# Designing a nanobody against a bacterial nucleic acid-binding protein

A methionine sits on a helix of the target, a bacterial nucleic acid-binding protein, with an arginine about one turn away on either side. This hydrophobic spot in charged surroundings forms part of the site for a 116-residue nanobody (VHH).

Target sequence: MRIIVSDSSCLIDLHKARLHLDVLTLPFTFVVPQPLYDRELLSIPPREREMMVARGMQVQRLTGEETQRAQDYANRFLPLAVYDCFALVLAEVNDNSMLLTGDGNLRKVAEGHDVETHGVLWAVDQMEAHTEISVRVLLDALQLYEKDPMVWLPAAELRRRIKALERRLYD

Starting nanobody: EVKLVESGGGLVQPGGSLRLSCAASGSISSFYVMGWYRQTPGKQRDLVADILSNGTTFYGDSVKGRFTISRDNTKNTVYLQMNSLKPEDTAVYYCYGIDIVSNEYWGQGTQVTVSS

Computed backbone of the complex, before any changes:
Amino acid sequence: MRIIVSDSSCLIDLHKARLHLDVLTLPFTFVVPQPLYDRELLSIPPREREMMVARGMQVQRLTGEETQRAQDYANRFLPLAVYDCFALVLAEVNDNSMLLTGDGNLRKVAEGHDVETHGVLWAVDQMEAHTEISVRVLLDALQLYEKDPMVWLPAAELRRRIKALERRLYD
Amino acid sequence: EVKLVESGGGLVQPGGSLRLSCAASGSISSFYVMGWYRQTPGKQRDLVADILSNGTTFYGDSVKGRFTISRDNTKNTVYLQMNSLKPEDTAVYYCYGIDIVSNEYWGQGTQVTVSS
């Protein structure tokens, strides 16, 4: 099963739309770095984080060598902080993996290291295609993202998906 | 405010069945997840089963194949059908729900005892 290493930004956005449990029904193994789980997912209540782990989300520790690599990346690739780089390092060391992030700077660096990278809109597309989630639920999620100034998504790509789902709902 | 009230607990012999019900005082359509935890004395609550608003179910490993969760939005009720009960299923069973803004709701618990 292919591995998705996620940074905190995508998991937080999925939680805002109440898709964080549903996304784990996709045929992927979700992995989050231990430091991000412990320190950056605090907006996700502890019980809901436990439910994500119960559904197969894995919390992966970094070795000392992997932690040092993340620090080296953060020193080399400003403005990335070391926490941003933990997910990239884990995507590099896990075979058959991809990186899930909403950070454009992290995406550019990851692509330069031949790491396949996707954002939360891709995850929504996967849920539309591969889960039993209703069109109404997905549409409501995307409309919530459109209205939330703290969720940074490409406006044209978001609007296109909203219109497509509206058409499906009212056909 | 929504309240959750469990019923259906009791004493049953090994191999028997029980059906737990969790009635909500308001609409359960606003809950993202509803389900059941259980607790034995001196231990943390364990997730037994839950059901998402889209109907997707999840079961703990110790109950897979024996327990079935369902919801009936018209009765504002969640059910746990418990078959092939074992002594290790003895616990207080708590209904719970999480609404769309992440508020947690808990019932008062109902005792299930599986004993000869």

All structures and effects on binding described here are computed predictions, not measurements. Residues are numbered sequentially along each chain, without an antibody numbering scheme. Each candidate makes one substitution in the template, the best design so far, and is compared with it.

## 1. Y96R

How would you rate Y96R for predicted binding: helps, hurts, or neutral?

Result: It hurts badly, and the starting design remains the template.

Tyr96, in the binder's CDR3, rests against the target's Met51. With arginine there, the nanobody cannot be placed on the target with confidence, so there are no new contacts to interpret. Plausibly, a positive charge is a poor replacement for an aromatic ring beside a methionine flanked by arginines.

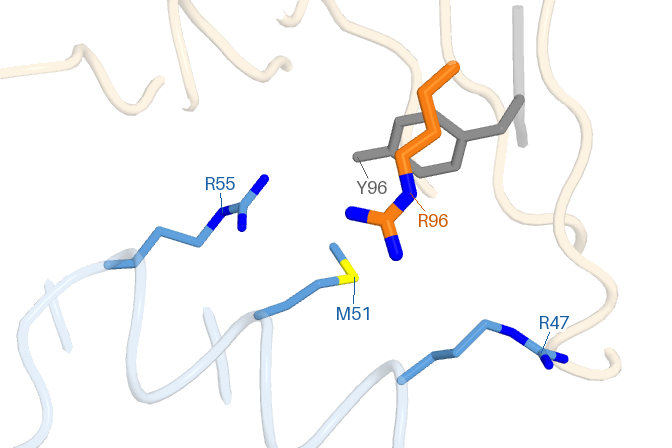
Y96R, with the old side chain in gray, the new one in orange, and target residues Arg47, Met51 and Arg55 in blue. Only one of the repeated predictions is pictured each time, with dashes for its possible hydrogen bonds; only those that persist from model to model count as bonds in the text.

## 2. I100H

Is the I100H candidate predicted to be a stronger binder?

Result: Yes, stronger, and it becomes the template.

In CDR3, Ile100 makes a hydrogen bond through its backbone to the target's Arg18, and His100 does the same. A more polar side chain may suit the surroundings, but the contacts do not explain the gain.

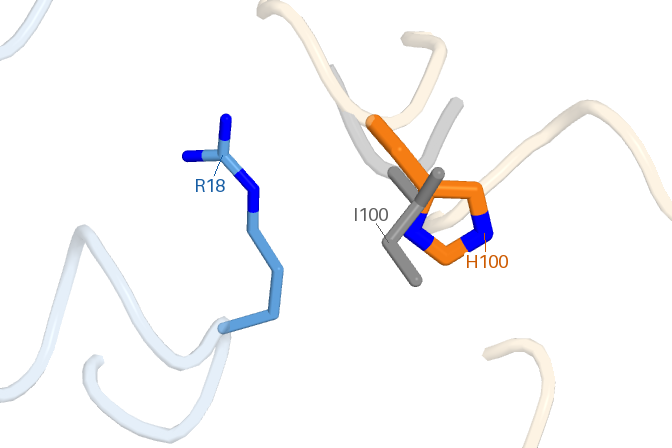
I100H beside the target's Arg18.

## 3. Y32R

Would the Y32R candidate bind more weakly than the template, or more strongly?

Result: Far more weakly, the prediction says. Tyr32 stays.

This CDR1 tyrosine lies against the target's Arg18, His20 and Leu21 and hydrogen-bonds to the Arg18 backbone. The arginine version yields no reliable complex. Losing the ring and bringing a positive charge near Arg18 could both contribute.

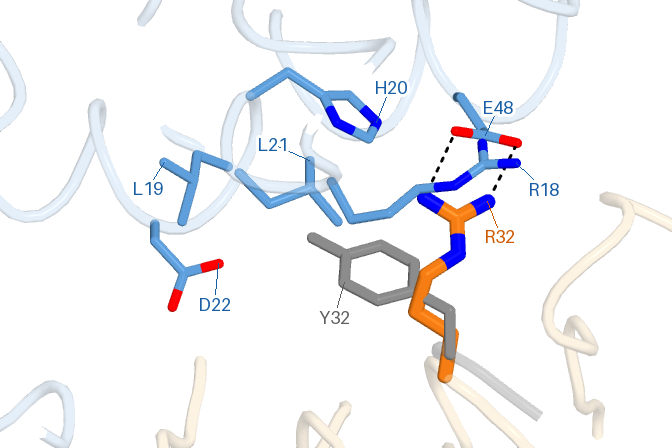
Y32R with target residues Arg18 through Asp22, and Glu48.

## 4. Y32D

What consequence do you predict for target engagement with Y32D?

Result: Much weaker engagement is expected, and the template is unchanged.

Again, no trustworthy binding geometry emerges. Aspartate could in principle attract the target's Arg18, but it is too short and polar to cover His20 and Leu21 as tyrosine does. Since both charges fare poorly, the missing tyrosine is the likelier common cause.

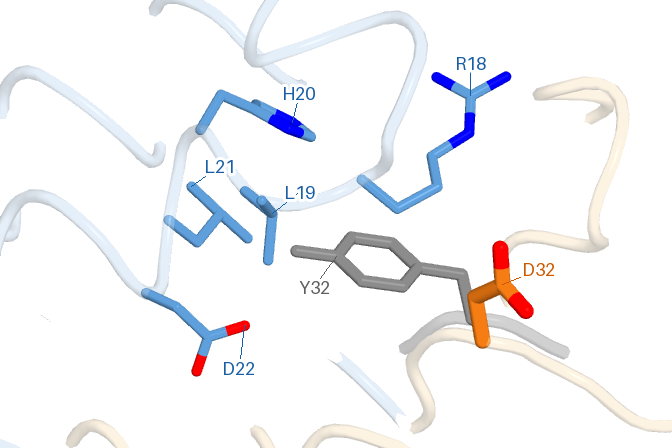
Y32D laid onto the template's pose, with target residues Arg18 through Asp22.

## 5. D50F

Does D50F help predicted binding, hurt it, or leave it alone?

Result: It hurts, so Asp50 is kept.

Asp50, in CDR2, forms a salt bridge with the target's Arg55. Phenylalanine instead leans on Arg55 and Met51, while the binder's Val33 reaches Met51 and its Tyr96 reaches the target's Arg47. The added packing apparently does not repay the lost charge pair.

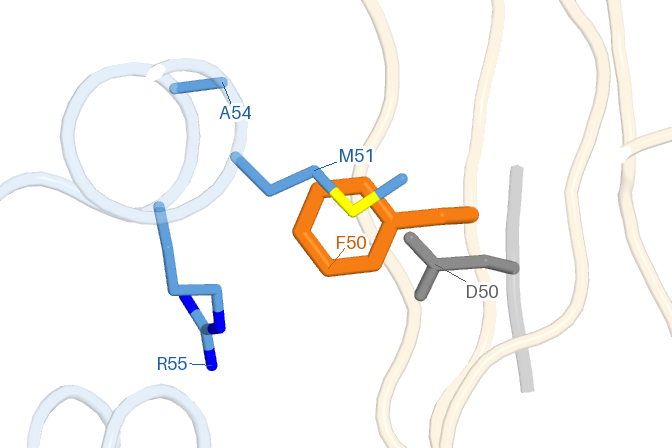
D50F with the target's Met51, Ala54 and Arg55.

## 6. Y96E

Is the Y96E candidate a stronger binder?

Result: No, it is predicted to be far weaker and is set aside.

Glu96 gives up tyrosine's contact with the target's Met51 for a salt bridge to Arg47, while the binder's Glu104 loses its own bridge to that arginine. New contacts from the binder's Val33 to Met51 and Tyr37 to Arg47 do not rescue it. Together with Y96R, this suggests that the position needs an uncharged surface against the methionine.

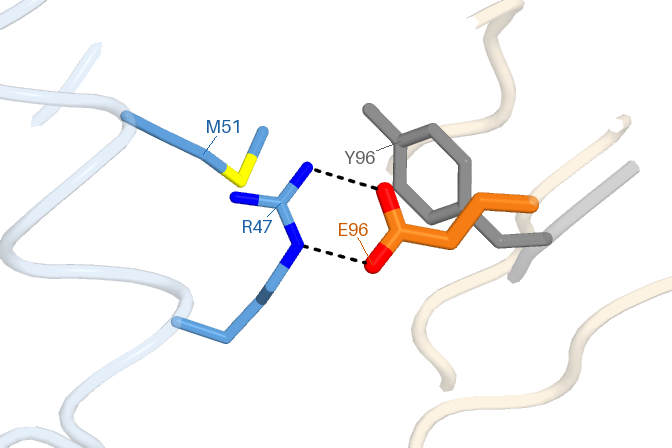
Y96E with the target's Arg47 and Met51.

## 7. F58W

Would F58W make binding weaker than the template's, or stronger?

Result: Probably neither, as the two are predicted to be roughly equal. Phe58 stays.

Phe58, in CDR2, covers the target's Ala54 and Arg55, and tryptophan covers the same residues. There seems to be room for a larger ring, but no reward for it.

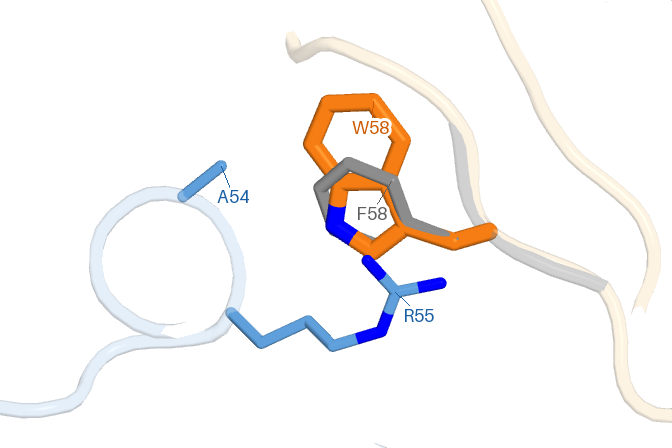
F58W with the target's Ala54 and Arg55.

## 8. I98W

What should I98W do to target engagement?

Result: Modelled engagement falls sharply, and the substitution is dropped.

Ile98, in CDR3, nestles against the target's Glu48 and Met51. With tryptophan, the prediction finds no convincing arrangement of the two proteins. The bulky ring may not fit where isoleucine meets the helix.

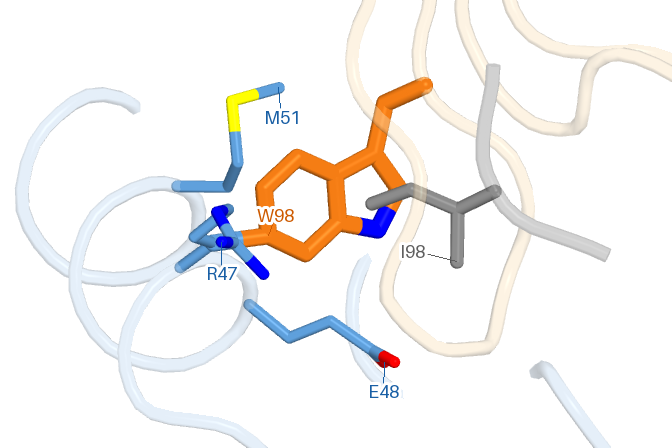
I98W with the target's Arg47, Glu48 and Met51.

## 9. F58L

Is F58L helpful, harmful, or neutral?

Result: Very harmful to predicted binding. The template keeps Phe58.

Leucine still touches the target's Arg55 but no longer Ala54. The binder also loses Tyr37's contact with the target's Arg47 and Thr56's hydrogen bond to its Asp22. Since tryptophan is tolerated, a broad aromatic face seems to matter more here than hydrophobicity alone.

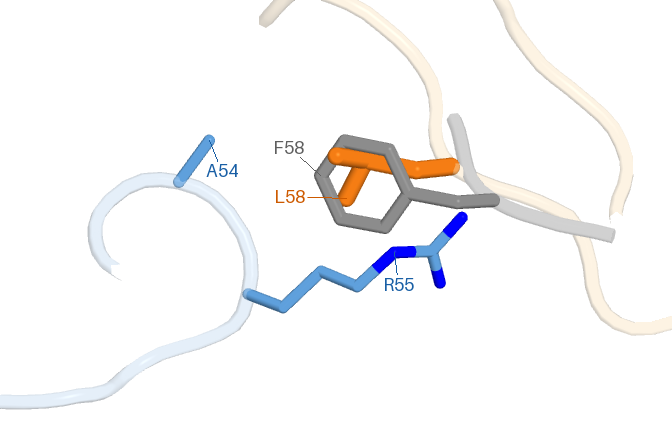
F58L with the target's Ala54 and Arg55.

## 10. Y32I

Does Y32I give a stronger binder?

Result: No, its computed binding is much weaker, and it is not carried forward.

Isoleucine keeps contact with the target's Arg18 but loses His20, Leu21 and the backbone hydrogen bond. The binder's Val33 and Leu52 pick up some packing, while its Thr56 loses the bond to the target's Asp22. With positive, negative and aliphatic replacements all faring badly, the site probably depends on tyrosine's ring, its hydroxyl, or both.

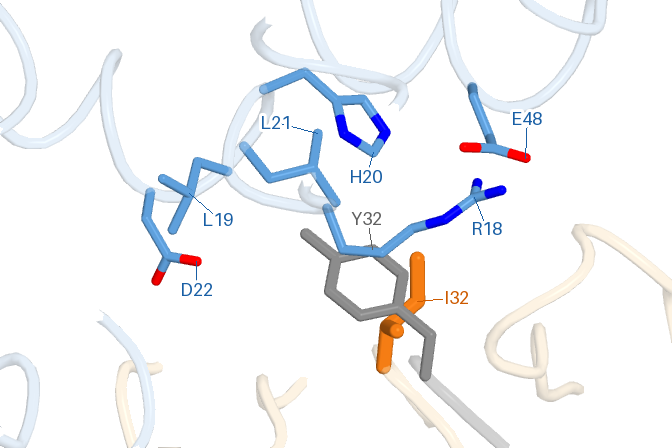
Y32I with target residues Arg18 through Asp22, and Glu48.

## 11. L52T

Would the L52T candidate bind less tightly than the template, or more?

Result: More tightly, according to the prediction. It is the new template.

Leu52, in CDR2, touches the target's Leu21. Threonine preserves that contact and also meets Asp22, forming a hydrogen bond. The binder's Tyr32 trades its bond to the target's Arg18 backbone for bonds to the Leu21 backbone and Asp22, and framework Tyr37 switches from packing to hydrogen bonding with the target's Arg47. Threonine's methyl and hydroxyl plausibly suit a spot where a hydrophobic residue adjoins an acidic one.

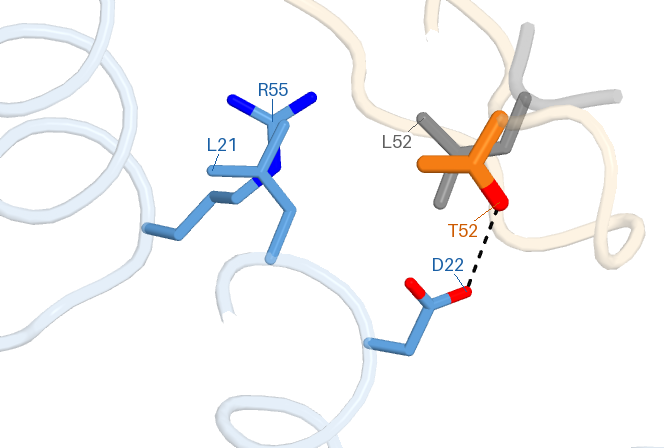
L52T with the target's Leu21, Asp22 and Arg55.

## 12. T52K

How do you expect T52K to affect target engagement?

Result: Far weaker engagement is predicted, so Thr52 remains.

Lysine still contacts the target's Leu21 and Asp22, replacing threonine's hydrogen bond with a salt bridge. However, the binder's Tyr32 and Tyr37 lose the hydrogen bonds that arrived with threonine. The long side chain may unsettle that network, costing more than the charge pair returns.

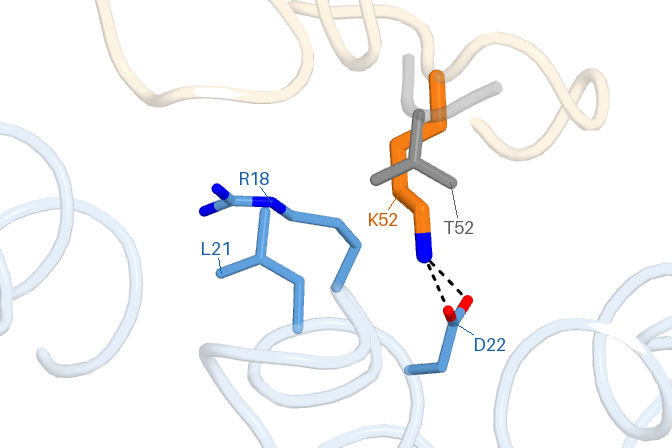
T52K with the target's Arg18, Leu21 and Asp22.

## 13. S102K

How does S102K rate: helps, hurts, or neutral?

Result: It hurts modelled binding, and the template stands.

Ser102, in CDR3, sits against the target's Pro45 and hydrogen-bonds to Glu48. Lysine keeps Pro45, but reaches the target's His15 and Ser43 backbone instead of pairing with the glutamate. A short hydroxyl side chain appears better placed for Glu48.

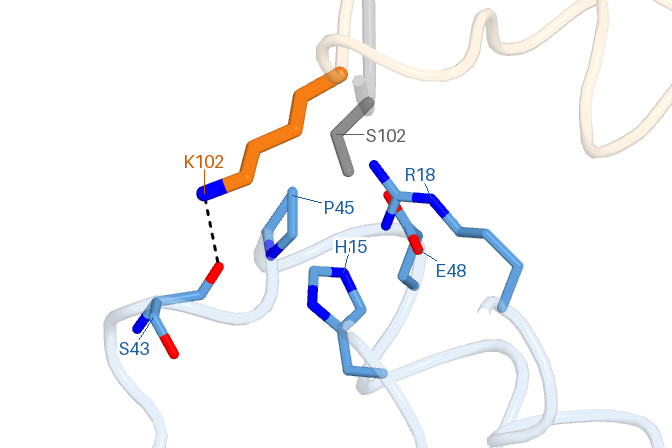
S102K with the target's His15, Arg18, Ser43, Pro45 and Glu48.

## 14. T56S

Is the T56S candidate a stronger binder?

Result: Yes, it is predicted to be stronger and takes over as the template.

Thr56, in CDR2, touches and hydrogen-bonds to the target's Asp22. Serine keeps the touch without that bond, and its backbone bonds to the target's Arg55. The binder's Tyr32 regains its bond to the target's Arg18 backbone as the binder's Asn54 loses one there. Asn54 and Val33 also gain contacts with the target's Ile133 and Met51, respectively. Removing a methyl group may let the loop settle more snugly.

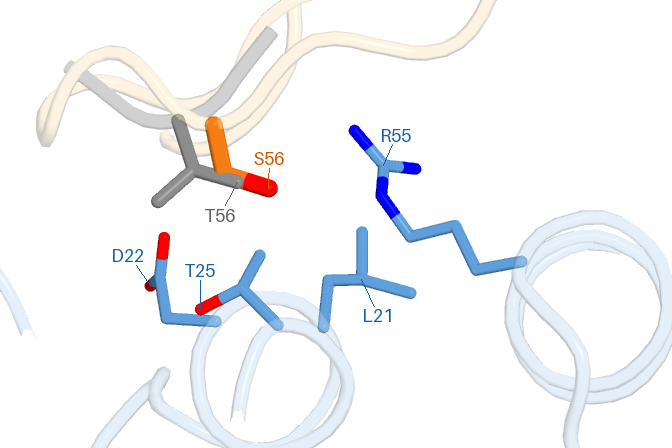
T56S with the target's Leu21, Asp22, Thr25 and Arg55.

## 15. V101D

Would V101D weaken or strengthen binding relative to the template?

Result: Probably neither. Predicted binding is about equal, and Val101 stays.

Valine and aspartate alike only graze the target's Arg18 from this CDR3 position, and no salt bridge forms. The binder's Tyr96 gains packing and a hydrogen bond with the target's Arg47, without evident benefit. Position 101 seems too peripheral for this change to matter.

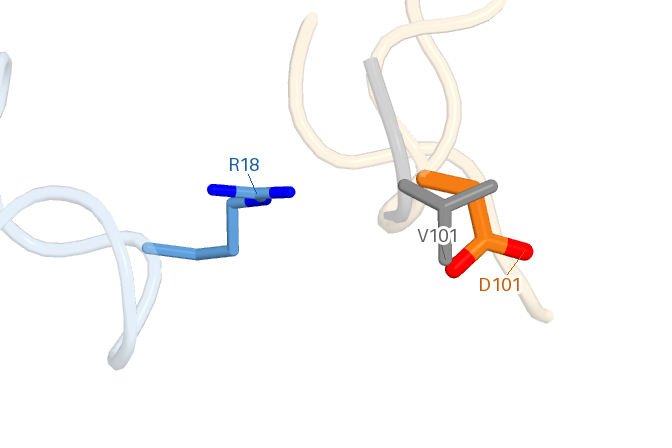
V101D beside the target's Arg18.

## What this target wants from a binder

The best design is I100H+L52T+T56S. It is predicted to bind far better than the starting nanobody, with a confidently modelled interface.

Final sequence: EVKLVESGGGLVQPGGSLRLSCAASGSISSFYVMGWYRQTPGKQRDLVADITSNGSTFYGDSVKGRFTISRDNTKNTVYLQMNSLKPEDTAVYYCYGIDHVSNEYWGQGTQVTVSS

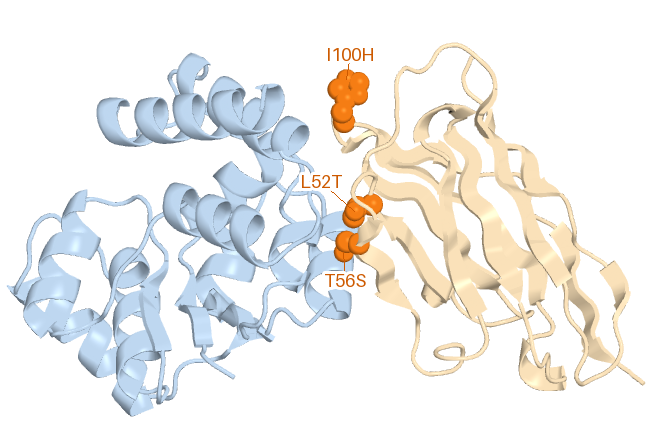
The final complex, with the target in pale blue, the binder in pale orange, and the side chains of I100H+L52T+T56S as orange spheres.

The predictions favor keeping the binder's aromatic contacts: Tyr32 against the target's stretch from Arg18 to Asp22, phenylalanine or tryptophan at 58 over the target's Ala54 and Arg55, and Tyr96, alongside Ile98, on the target's Met51.

Around these, they favor short polar side chains on the binder: Thr52 and Ser56 by the target's Asp22, Asp50 paired with its Arg55, and Ser102 bonded to its His15 and Glu48. Histidine is preferred to isoleucine at 100, for reasons that remain unclear. The binder's Tyr37, Glu104 and Trp106 surround the target's Arg47, though no substitution tests them.

The predictions argue against charges at binder positions 32 and 96, aliphatic replacements for the rings at 32 and 58, phenylalanine at 50, tryptophan's bulk at 98, and lysine at 52 or 102. On this charged surface, they do not reward a new salt bridge that comes at the cost of existing packing or hydrogen bonds.